Notes on Redesigning a Nanobody Against a Ferritin/DPS Domain Protein

The target is a ferritin/DPS domain-containing protein from Piscirickettsiaceae, and the binder is a nanobody; each chain is numbered sequentially from its first residue.

Target sequence: MSVINQLKTIQADAHAYYLQLHQIHWLVQGTRFKAMHEMTEGYYERMSELYDDAAERLLQKGALPLLNLDELKAASTLPALTETRFDEKAVLAYVESMLAHWIKAFKALAEAAEAEDDRVTTAIADEQMEVLEKDDWMLKATKGEAVYK
Starting nanobody sequence: QVQLVESGGGLVQPGGSLRLSCAASGFTLSDYGVGWFRQDPGKEREFVAALGGGDGDTAYADSVKGRFTISRDNAKNTLYLQMNNPKPEDTAVYYCARTFNSDVTESRSLYPYWGQGTQVTVSS

In silico complex, binder last:
Amino acid sequence: MSVINQLKTIQADAHAYYLQLHQIHWLVQGTRFKAMHEMTEGYYERMSELYDDAAERLLQKGALPLLNLDELKAASTLPALTETRFDEKAVLAYVESMLAHWIKAFKALAEAAEAEDDRVTTAIADEQMEVLEKDDWMLKATKGEAVYK
Amino acid sequence: QVQLVESGGGLVQPGGSLRLSCAASGFTLSDYGVGWFRQDPGKEREFVAALGGGDGDTAYADSVKGRFTISRDNAKNTLYLQMNNPKPEDTAVYYCARTFNSDVTESRSLYPYWGQGTQVTVSS
């Protein structure tokens, strides 16, 4: 898949995650409500930034980004999040799945960008992977999982 | 409400075949990453096979590669595991499971939804 097509998918998925993280942000319940409410807010703010960054990189490469809800829906790989109640365990599992999704997406983007000699997109993907590895560490620590040998 | 119901388990002879079914309701099966896991008593559930949403990639545990095939029937909203040439070590309770997204994953922790399981016994 081309760098252009992968950037469109990334733009659409960032938009879809922005919406889904808001859904969780509103509907989480339990003794850890405030922590989960704030965590999902931090992540949807990052999805808003990524949505814009992906669209702007498309323009820098001479392609139109996705411009409307029909196009965003069609390009997104994310199915609907239909749940109306979330506890801490569900929020943490959802965030873990999102991090795994993004790690896979940015690895693929980096590979395609290298194949096209697109050093700038490679650098963007590498920077995202750096942030995502930090997120993974923070999430494992939050879950109480071993983060060192 | 998301529901996954396994069926088709039972006794099978080594070298035979058996097909497990997982009827999904409350969601469109083809939109999500789905998988099969299995469990021996007192052990953690172990990965068997996964299928991604859409045109989806597949993944298989090394122990079943070449013998088991994951598939789905979108019209019936049903996931399958075709078990060819089963061995006594394939005896387990088999579970189907669904992710939050369309990704293929072997990681048990990324599956929030599970069926009740179906027993498969491979005679020795």

Every structure and every ranking below is computed, and no experiment stands behind any of them.

Trial 1 makes three swaps in the starting design: D31Q in CDR1, and F100I and L110R in CDR3. The binder's Asp31 only grazes the target's Pro79. Phe100 lies against the target's Leu81, Ala93 and Tyr94, and Leu110 rests on its Glu96 and Ser97. The variant scores far below the starting design, which remains the incumbent. The model finds no dependable placement for the new complex, so there are no new contacts to read. One likely factor is that isoleucine lacks the aromatic ring that phenylalanine offers to Tyr94, but the three swaps cannot be separated.

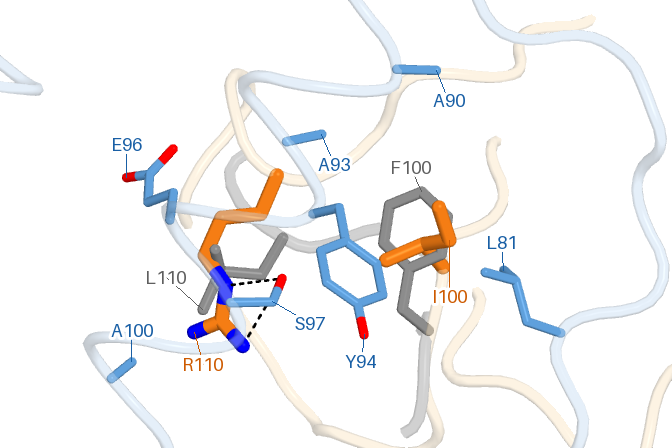
Close-up of F100I and L110R, with the old side chains gray, the new ones orange, and the target's Leu81, Ala90, Ala93, Tyr94, Glu96, Ser97 and Ala100 blue. In every panel, a dashed line is a polar contact in that particular model; the discussion ignores those that don't recur across predictions.

Trial 2 pairs Y32F in CDR1 with S102R in CDR3. Tyr32 sits on the target's Pro79 and its side chain hydrogen-bonds to the backbone of Ala80. Ser102 hydrogen-bonds to the backbone of the target's Thr77. The double variant is superior by the score and becomes the incumbent. Phe32 gives up the hydrogen bond but now covers Leu81 as well as Pro79, while Arg102 keeps the bond to Thr77 and also lies against that residue. Elsewhere, the binder's Val2 reaches Glu83, the backbone of Gly26 bonds to Thr82, and Phe100 extends to Phe86; Asn101 and Asp103 lose their bonds to Tyr17 and His101. A plausible reason is that a fully nonpolar ring suits Pro79 and Leu81, though the two swaps share the credit.

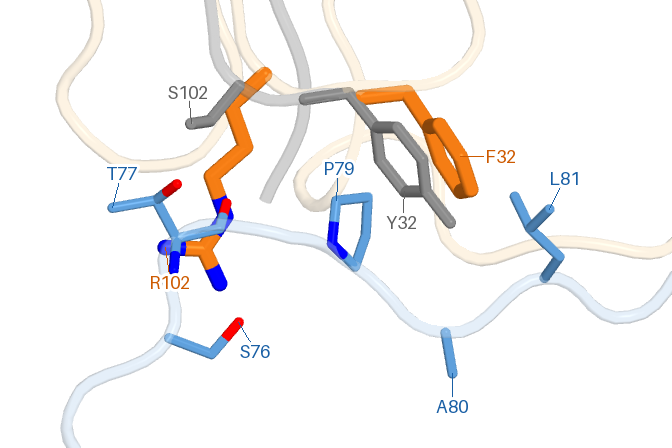
Close-up of Y32F and S102R, with the target's Ser76, Thr77, Pro79, Ala80 and Leu81.

Trial 3 tries F27L in CDR1 with F100L and N101Y in CDR3. Phe27 makes only slight contact with the target's Thr82. Phe100 now covers Leu81, Phe86, Ala90, Ala93 and Tyr94, and Asn101 hovers near several target residues, among them Tyr17 and Ser97, without a firm hold on any. Predicted affinity decreases, and the incumbent stays. Leu100 keeps only Ala90 and Tyr94. Tyr101 does gain contact with Ser97 and His101, including a hydrogen bond to His101, but the binder's Val2, Gly26 and Tyr113 each lose a contact. Leucine is smaller than phenylalanine and not aromatic, which probably explains the reduced coverage at position 100.

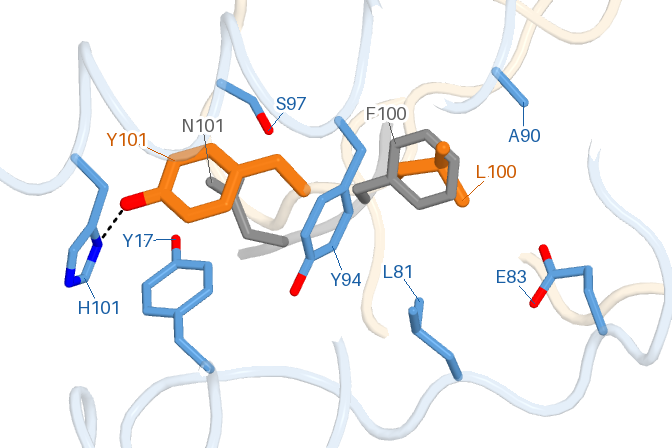
Close-up of F100L and N101Y, with the target's Tyr17, Leu81, Glu83, Ala90, Tyr94, Ser97 and His101.

Trial 4 stays in CDR3 with N101I and P112K. Asn101 is still the loosely placed residue described above, and Pro112 rests on the target's Ala90. Predicted binding is much weaker than the incumbent's, which is kept. No reliable arrangement of the complex emerges, so the fate of each contact is unknown. A charged lysine is probably a poor match for the nonpolar surface of Ala90, but N101I may matter too.

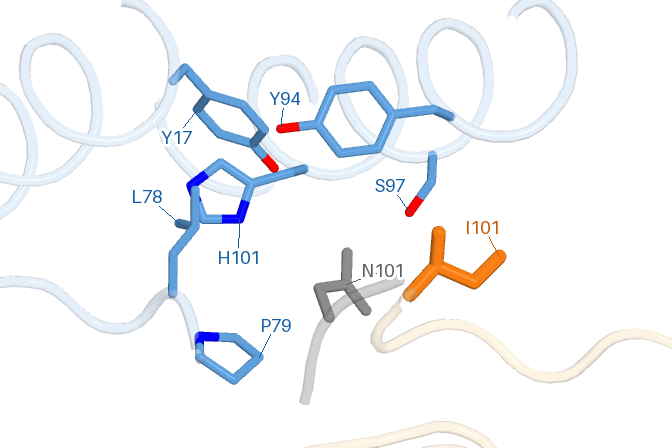
Close-up of N101I, with the target's Tyr17, Leu78, Pro79, Tyr94, Ser97 and His101.

Trial 5 combines R102K and S109G, both in CDR3. Arg102 holds the backbone of the target's Thr77 and lies against that residue; Ser109 hydrogen-bonds to Glu96. The variant is expected to reduce affinity, so the incumbent is unchanged. Lys102 comes near Thr77 and Pro79 without a steady contact, and Gly109 is left with only loose proximity to Ala93, Glu96 and Lys143. Glycine has no side chain with which to replace the bond to Glu96, which may be part of the cost.

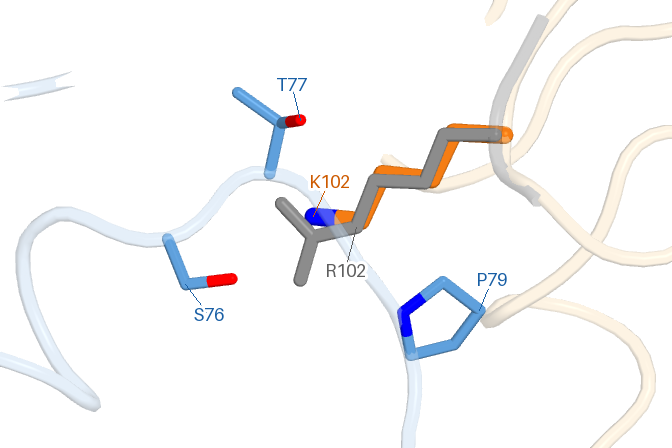
Close-up of R102K, with the target's Ser76, Thr77 and Pro79.

Trial 6 brings S109G back, this time with L110S and Y113E. Ser109 bonds to the target's Glu96, Leu110 rests on Glu96 and Ser97, and Tyr113 both hydrogen-bonds to Glu83 and lies against it. The score is essentially level with the incumbent's, and the incumbent is retained. Ser110 keeps only Ser97, and Glu113 places a negative charge near the negative Glu83. Phe100 loses Ala93 and Asp31 loses Pro79. In return, Asn101 bonds to Tyr17 and to the backbone of Ser97, and Asp103 bonds to His101. These gains may offset the losses. The result also shows that S109G need not be costly in every combination.

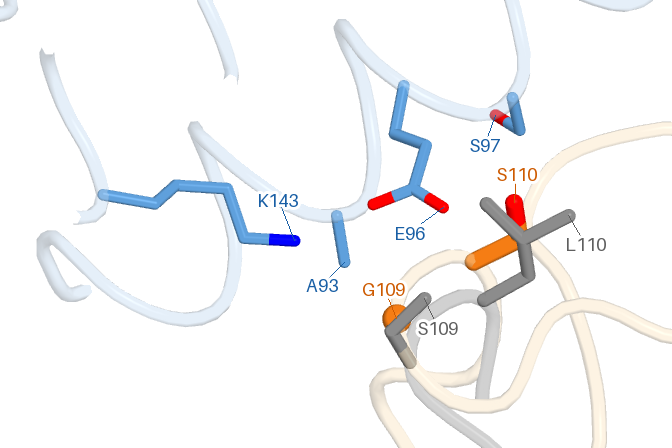
Close-up of L110S and S109G, with the target's Ala93, Glu96, Ser97 and Lys143.

Trial 7 introduces F32L in CDR1, and R98Y and F100R in CDR3. Phe32 covers the target's Pro79 and Leu81, Arg98 forms a salt bridge with Glu83, and Phe100 spans the patch from Leu81 to Tyr94. The variant is inferior by a wide margin, and the incumbent holds its place. The predicted complex has no trustworthy pose. Tyrosine carries no positive charge to pair with Glu83, a likely contributor among three simultaneous swaps.

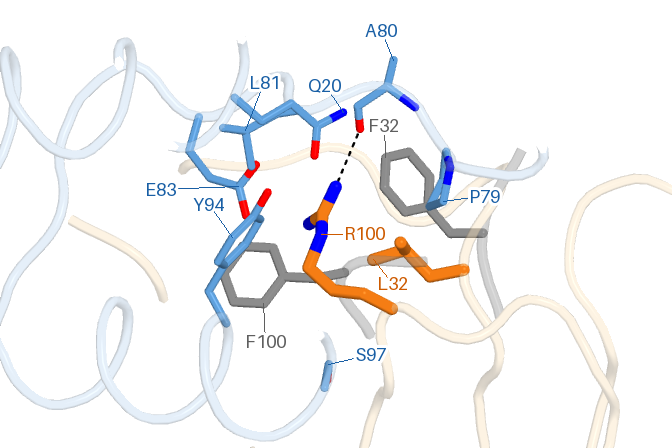
Close-up of F100R and F32L, with the target's Gln20, Pro79, Ala80, Leu81, Glu83, Tyr94 and Ser97.

Trial 8 tests P112M with Y113I. Pro112 sits on the target's Ala90, and Tyr113 bonds to and lies against Glu83. Predicted binding is weaker, and the incumbent remains. Met112 touches Lys89 as well as Ala90, while Ile113 keeps its packing on Glu83 but not the hydrogen bond, and Phe100 loses Phe86. Isoleucine has no polar group to make that bond. Trial 6 gave up the same bond without a net penalty, however, so this is at best part of the explanation.

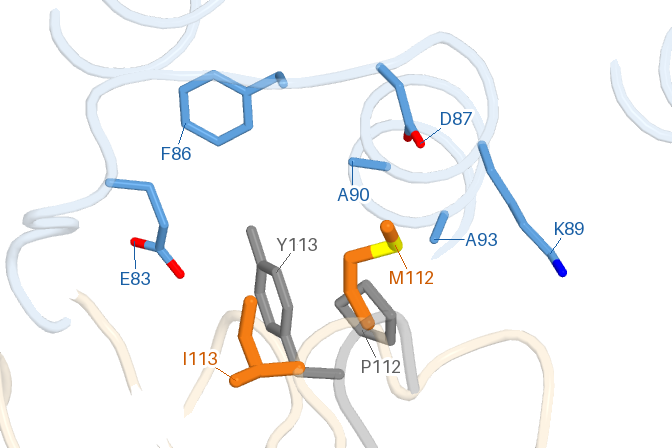
Close-up of P112M and Y113I, with the target's Glu83, Phe86, Asp87, Lys89, Ala90 and Ala93.

Trial 9 joins G54T in CDR2 with N101Q and D103E in CDR3. Gly54 has no steady contact with the target, Asn101 is loosely placed near Ser97 and its neighbors, and Asp103 only skims His101. Predicted affinity increases, and this variant becomes the incumbent. Gln101 hydrogen-bonds to Ser97, while Thr54 and Glu103 make no steady contact. The binder's unchanged Gln1 now lies against Glu83 and bonds to the backbones of Thr84 and Arg85. Asp31 loses Pro79, and Arg102 lets go of Thr77's side but keeps the bond to its backbone. Glutamine is longer than asparagine with the same polar group, which may help it engage Ser97; the trial does not isolate that effect.

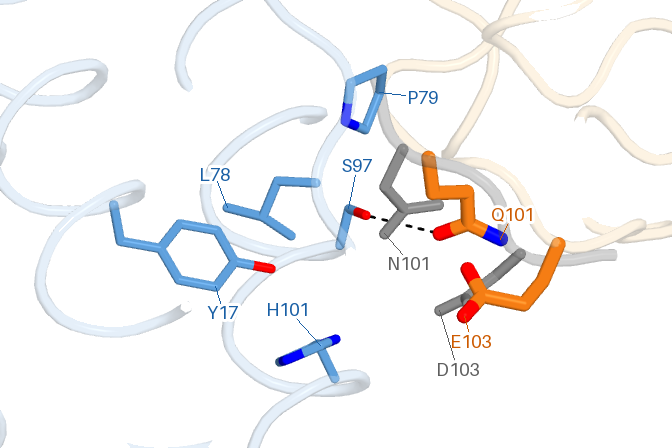
Close-up of N101Q and D103E, with the target's Tyr17, Leu78, Pro79, Ser97 and His101.

Trial 10 changes G26R and F32S in CDR1 and F100Y in CDR3. The backbone of Gly26 bonds to the target's Thr82, Phe32 covers Pro79 and Leu81, and Phe100 covers Leu81, Phe86, Ala90, Ala93 and Tyr94. The variant scores far below the incumbent, which is kept. Arg26 preserves the backbone bond. Tyr100 gains a hydrogen bond to Glu83 but loses Phe86 and Ala90, Ser32 holds nothing steadily, and all of Gln1's contacts vanish. A new salt bridge from Glu103 to Lys104 does not compensate. Serine is probably too small and polar to replace phenylalanine against Pro79 and Leu81.

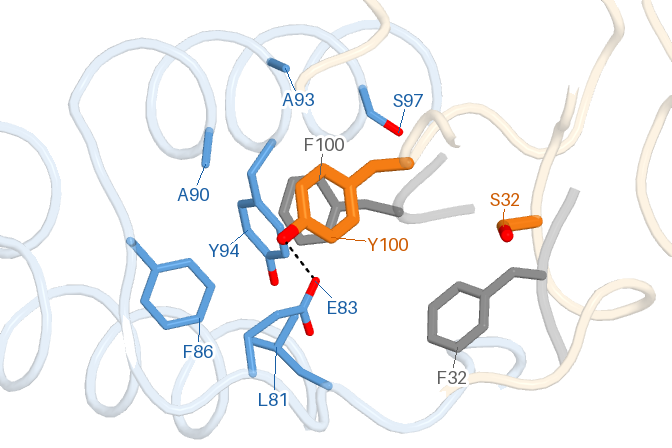
Close-up of F100Y and F32S, with the target's Leu81, Glu83, Phe86, Ala90, Ala93, Tyr94 and Ser97.

Trial 11 applies Q101I, R102G and S109N. Gln101 bonds to the target's Ser97, Arg102 bonds to the backbone of Thr77 and lies on Pro79, and Ser109 bonds to Glu96. The combination is expected to reduce affinity, and the incumbent stands. Ile101 touches Ser97 without a hydrogen bond, Gly102 has no steady contact, and Asn109 bonds to Glu145 instead of Glu96. Asp31 regains Pro79. The absence of any side chain at Gly102 is a likely source of loss, though not an isolated one.

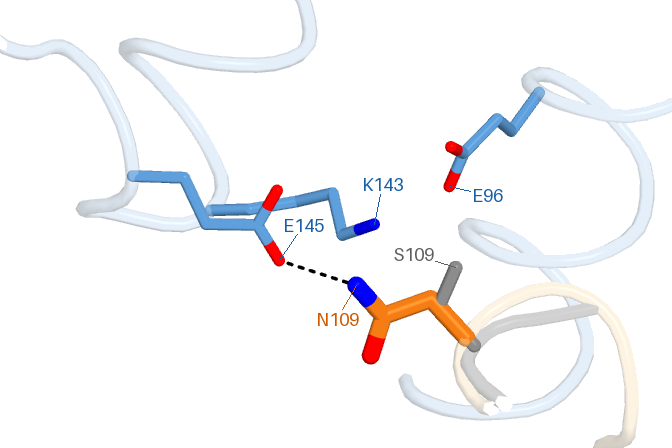
Close-up of S109N, with the target's Glu96, Lys143 and Glu145.

Trial 12 sets R102I beside S109R. Arg102 again holds Thr77's backbone and Pro79 on the target, and Ser109 holds Glu96. By the score this variant is inferior, and the incumbent is unchanged. Ile102 keeps Pro79 only. Arg109 forms salt bridges with Glu96 and Glu145, yet it also sits near the positive Lys140 and Lys143. That like charge may blunt the benefit of the new salt bridges, while the lost bond to Thr77 may also count.

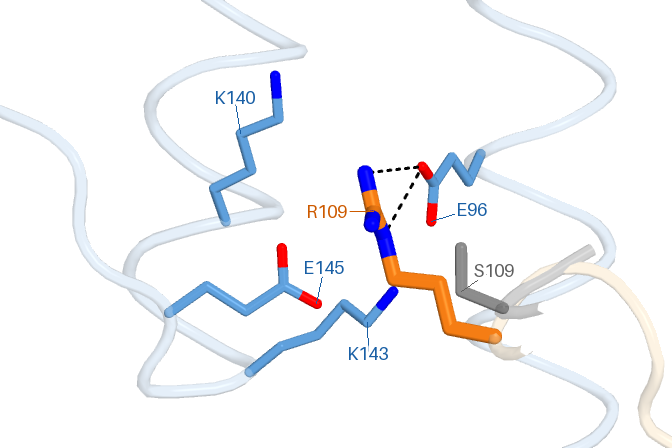
Close-up of S109R, with the target's Glu96, Lys140, Lys143 and Glu145.

Trial 13 swaps F27P, R98L and Q101L. Phe27 only brushes the target's Thr82, Arg98 pairs with Glu83, and Gln101 bonds to Ser97. Predicted affinity decreases sharply, leaving the incumbent in place. The model commits to no binding pose. Leucine cannot form a salt bridge with Glu83, so the loss of charge at position 98 is a reasonable suspect, as it is in trial 7.

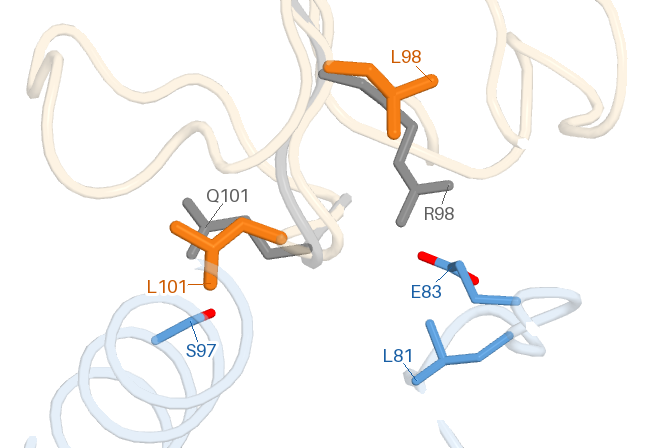
Close-up of Q101L and R98L, with the variant laid onto the earlier design's pose and the target's Leu81, Glu83 and Ser97 drawn.

Trial 14 takes F27W and F32V in CDR1 with F100L in CDR3. Phe27 has its slight contact with the target's Thr82, Phe32 covers Pro79 and Leu81, and Phe100 spans its five-residue patch. Predicted binding is far weaker, and the incumbent remains. Val32 keeps Pro79 but not Leu81, Leu100 keeps only Tyr94, and Trp27 finds no steady partner. Gln1 again loses all its contacts. Two smaller, non-aromatic side chains probably cover this nonpolar surface less well.

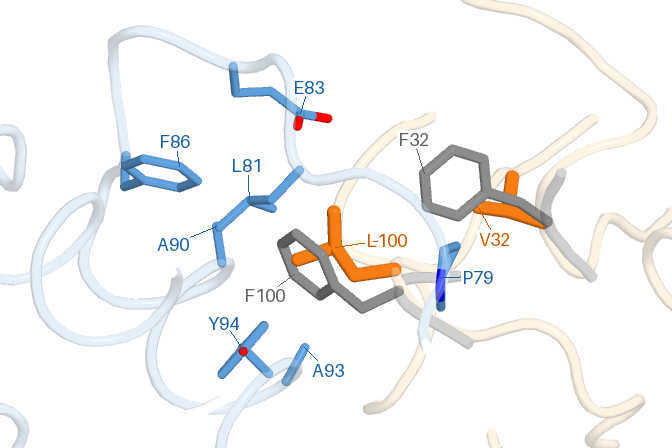
Close-up of F100L and F32V, with the target's Pro79, Leu81, Glu83, Phe86, Ala90, Ala93 and Tyr94.

Trial 15 makes G26Y and G33A in CDR1 and R108L in CDR3. Gly26 bonds to the target's Thr82 through its backbone; Gly33 and Arg108 have no steady contact with the target. The variant scores above the incumbent and takes its place. Tyr26 keeps the backbone bond, and neither Ala33 nor Leu108 gains a contact. Unchanged Asp31 returns to Pro79, and Pro112 now touches Lys89. These modest shifts do not clearly explain the improvement.

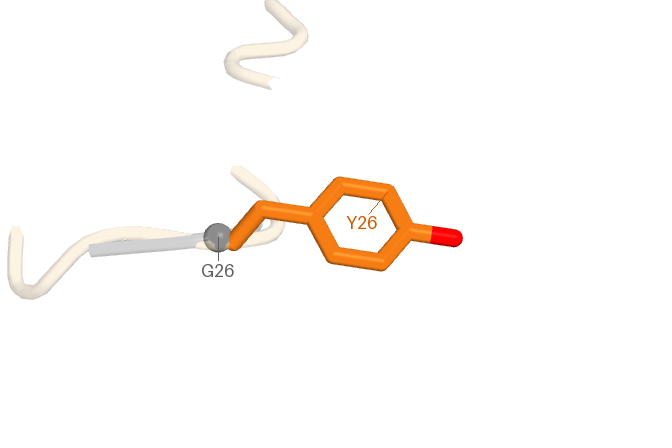
Close-up of G26Y, with no target residue close enough to be drawn.

Trial 16 brings together F100L, R102I and E103K. Phe100 covers its usual patch on the target, Arg102 holds Thr77's backbone and Pro79, and Glu103 lies loosely near Lys104. The variant is inferior by a large margin, so the incumbent is kept. Leu100 retains Ala90 and Tyr94, Ile102 retains Pro79, and Lys103 has no steady contact. Ser109 gains a bond to Lys143, but the backbone bond from Tyr26 to Thr82 is gone. The smaller side chain at position 100 is again a likely contributor.

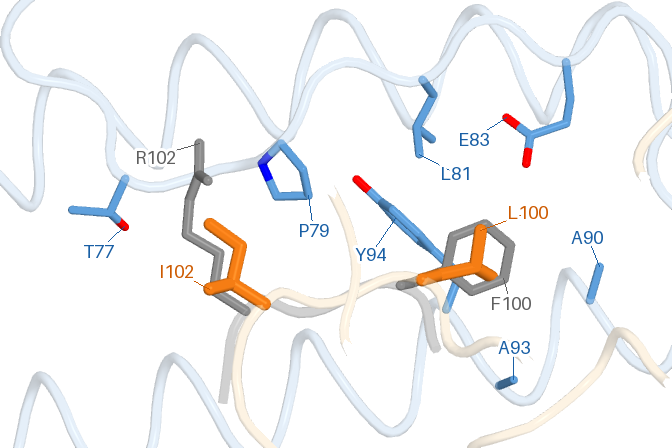
Close-up of F100L and R102I, with the target's Thr77, Pro79, Leu81, Glu83, Ala90, Ala93 and Tyr94.

Trial 17 tries F27I, F100D and E103P. Phe27 brushes the target's Thr82, Phe100 covers Leu81, Phe86, Ala90, Ala93 and Tyr94, and Glu103 lies near Lys104. Predicted affinity falls steeply, and the incumbent stays. Asp100 touches only Tyr94 and sits near Glu83, while Ile27 gains contact with Glu83 and Pro103 holds nothing. Putting a negative charge near Glu83, in place of a large nonpolar ring, is the probable difficulty.

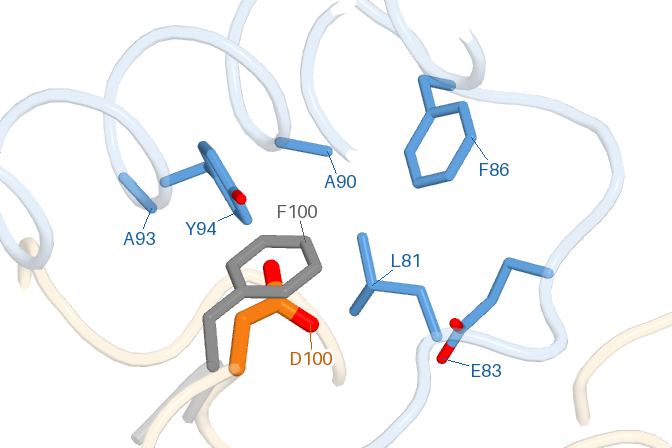
Close-up of F100D, with the target's Leu81, Glu83, Phe86, Ala90, Ala93 and Tyr94.

The best design overall is the one from trial 15, and it ranks far above the starting design.

Final nanobody sequence: QVQLVESGGGLVQPGGSLRLSCAASYFTLSDFAVGWFRQDPGKEREFVAALGGTDGDTAYADSVKGRFTISRDNAKNTLYLQMNNPKPEDTAVYYCARTFQREVTESLSLYPYWGQGTQVTVSS

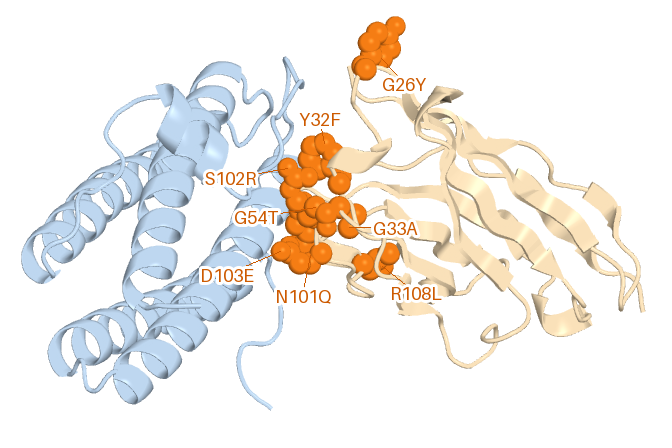
The whole final complex, with the target pale blue, the binder pale orange, and the side chains that differ from the start shown as orange spheres.

What does this target want from a binder? The predictions favor a large aromatic side chain at position 100, set against Leu81, Phe86, Ala90, Ala93 and Tyr94. Phenylalanine is the best choice seen; isoleucine, leucine, tyrosine, arginine and aspartate all appear in lower-ranked variants, though always with other swaps. Position 32 also favors phenylalanine, over Pro79 and Leu81, and the variants with leucine, serine or valine there all fall far behind.

Arginine at 98 is favored for its charge pairing with Glu83, and arginine at 102 for its hold on Thr77's backbone and Pro79. Replacements at either position accompany losses every time. Glutamine at 101 suits Ser97, while Ser109 offers a compact partner for Glu96. Pro112 and Tyr113 complete the contact surface, with less certainty about Tyr113, since glutamate there appears in a variant that ranks level. The swaps away from contact, at 26, 33, 54 and 108, arrive in improved groups, but their separate value is unknown.

The patterns to avoid are small or charged replacements for Phe100, loss of the positive charge at 98, and trading Arg102 for a side chain that cannot keep its bond to Thr77. A new salt bridge does not by itself make up for lost coverage elsewhere.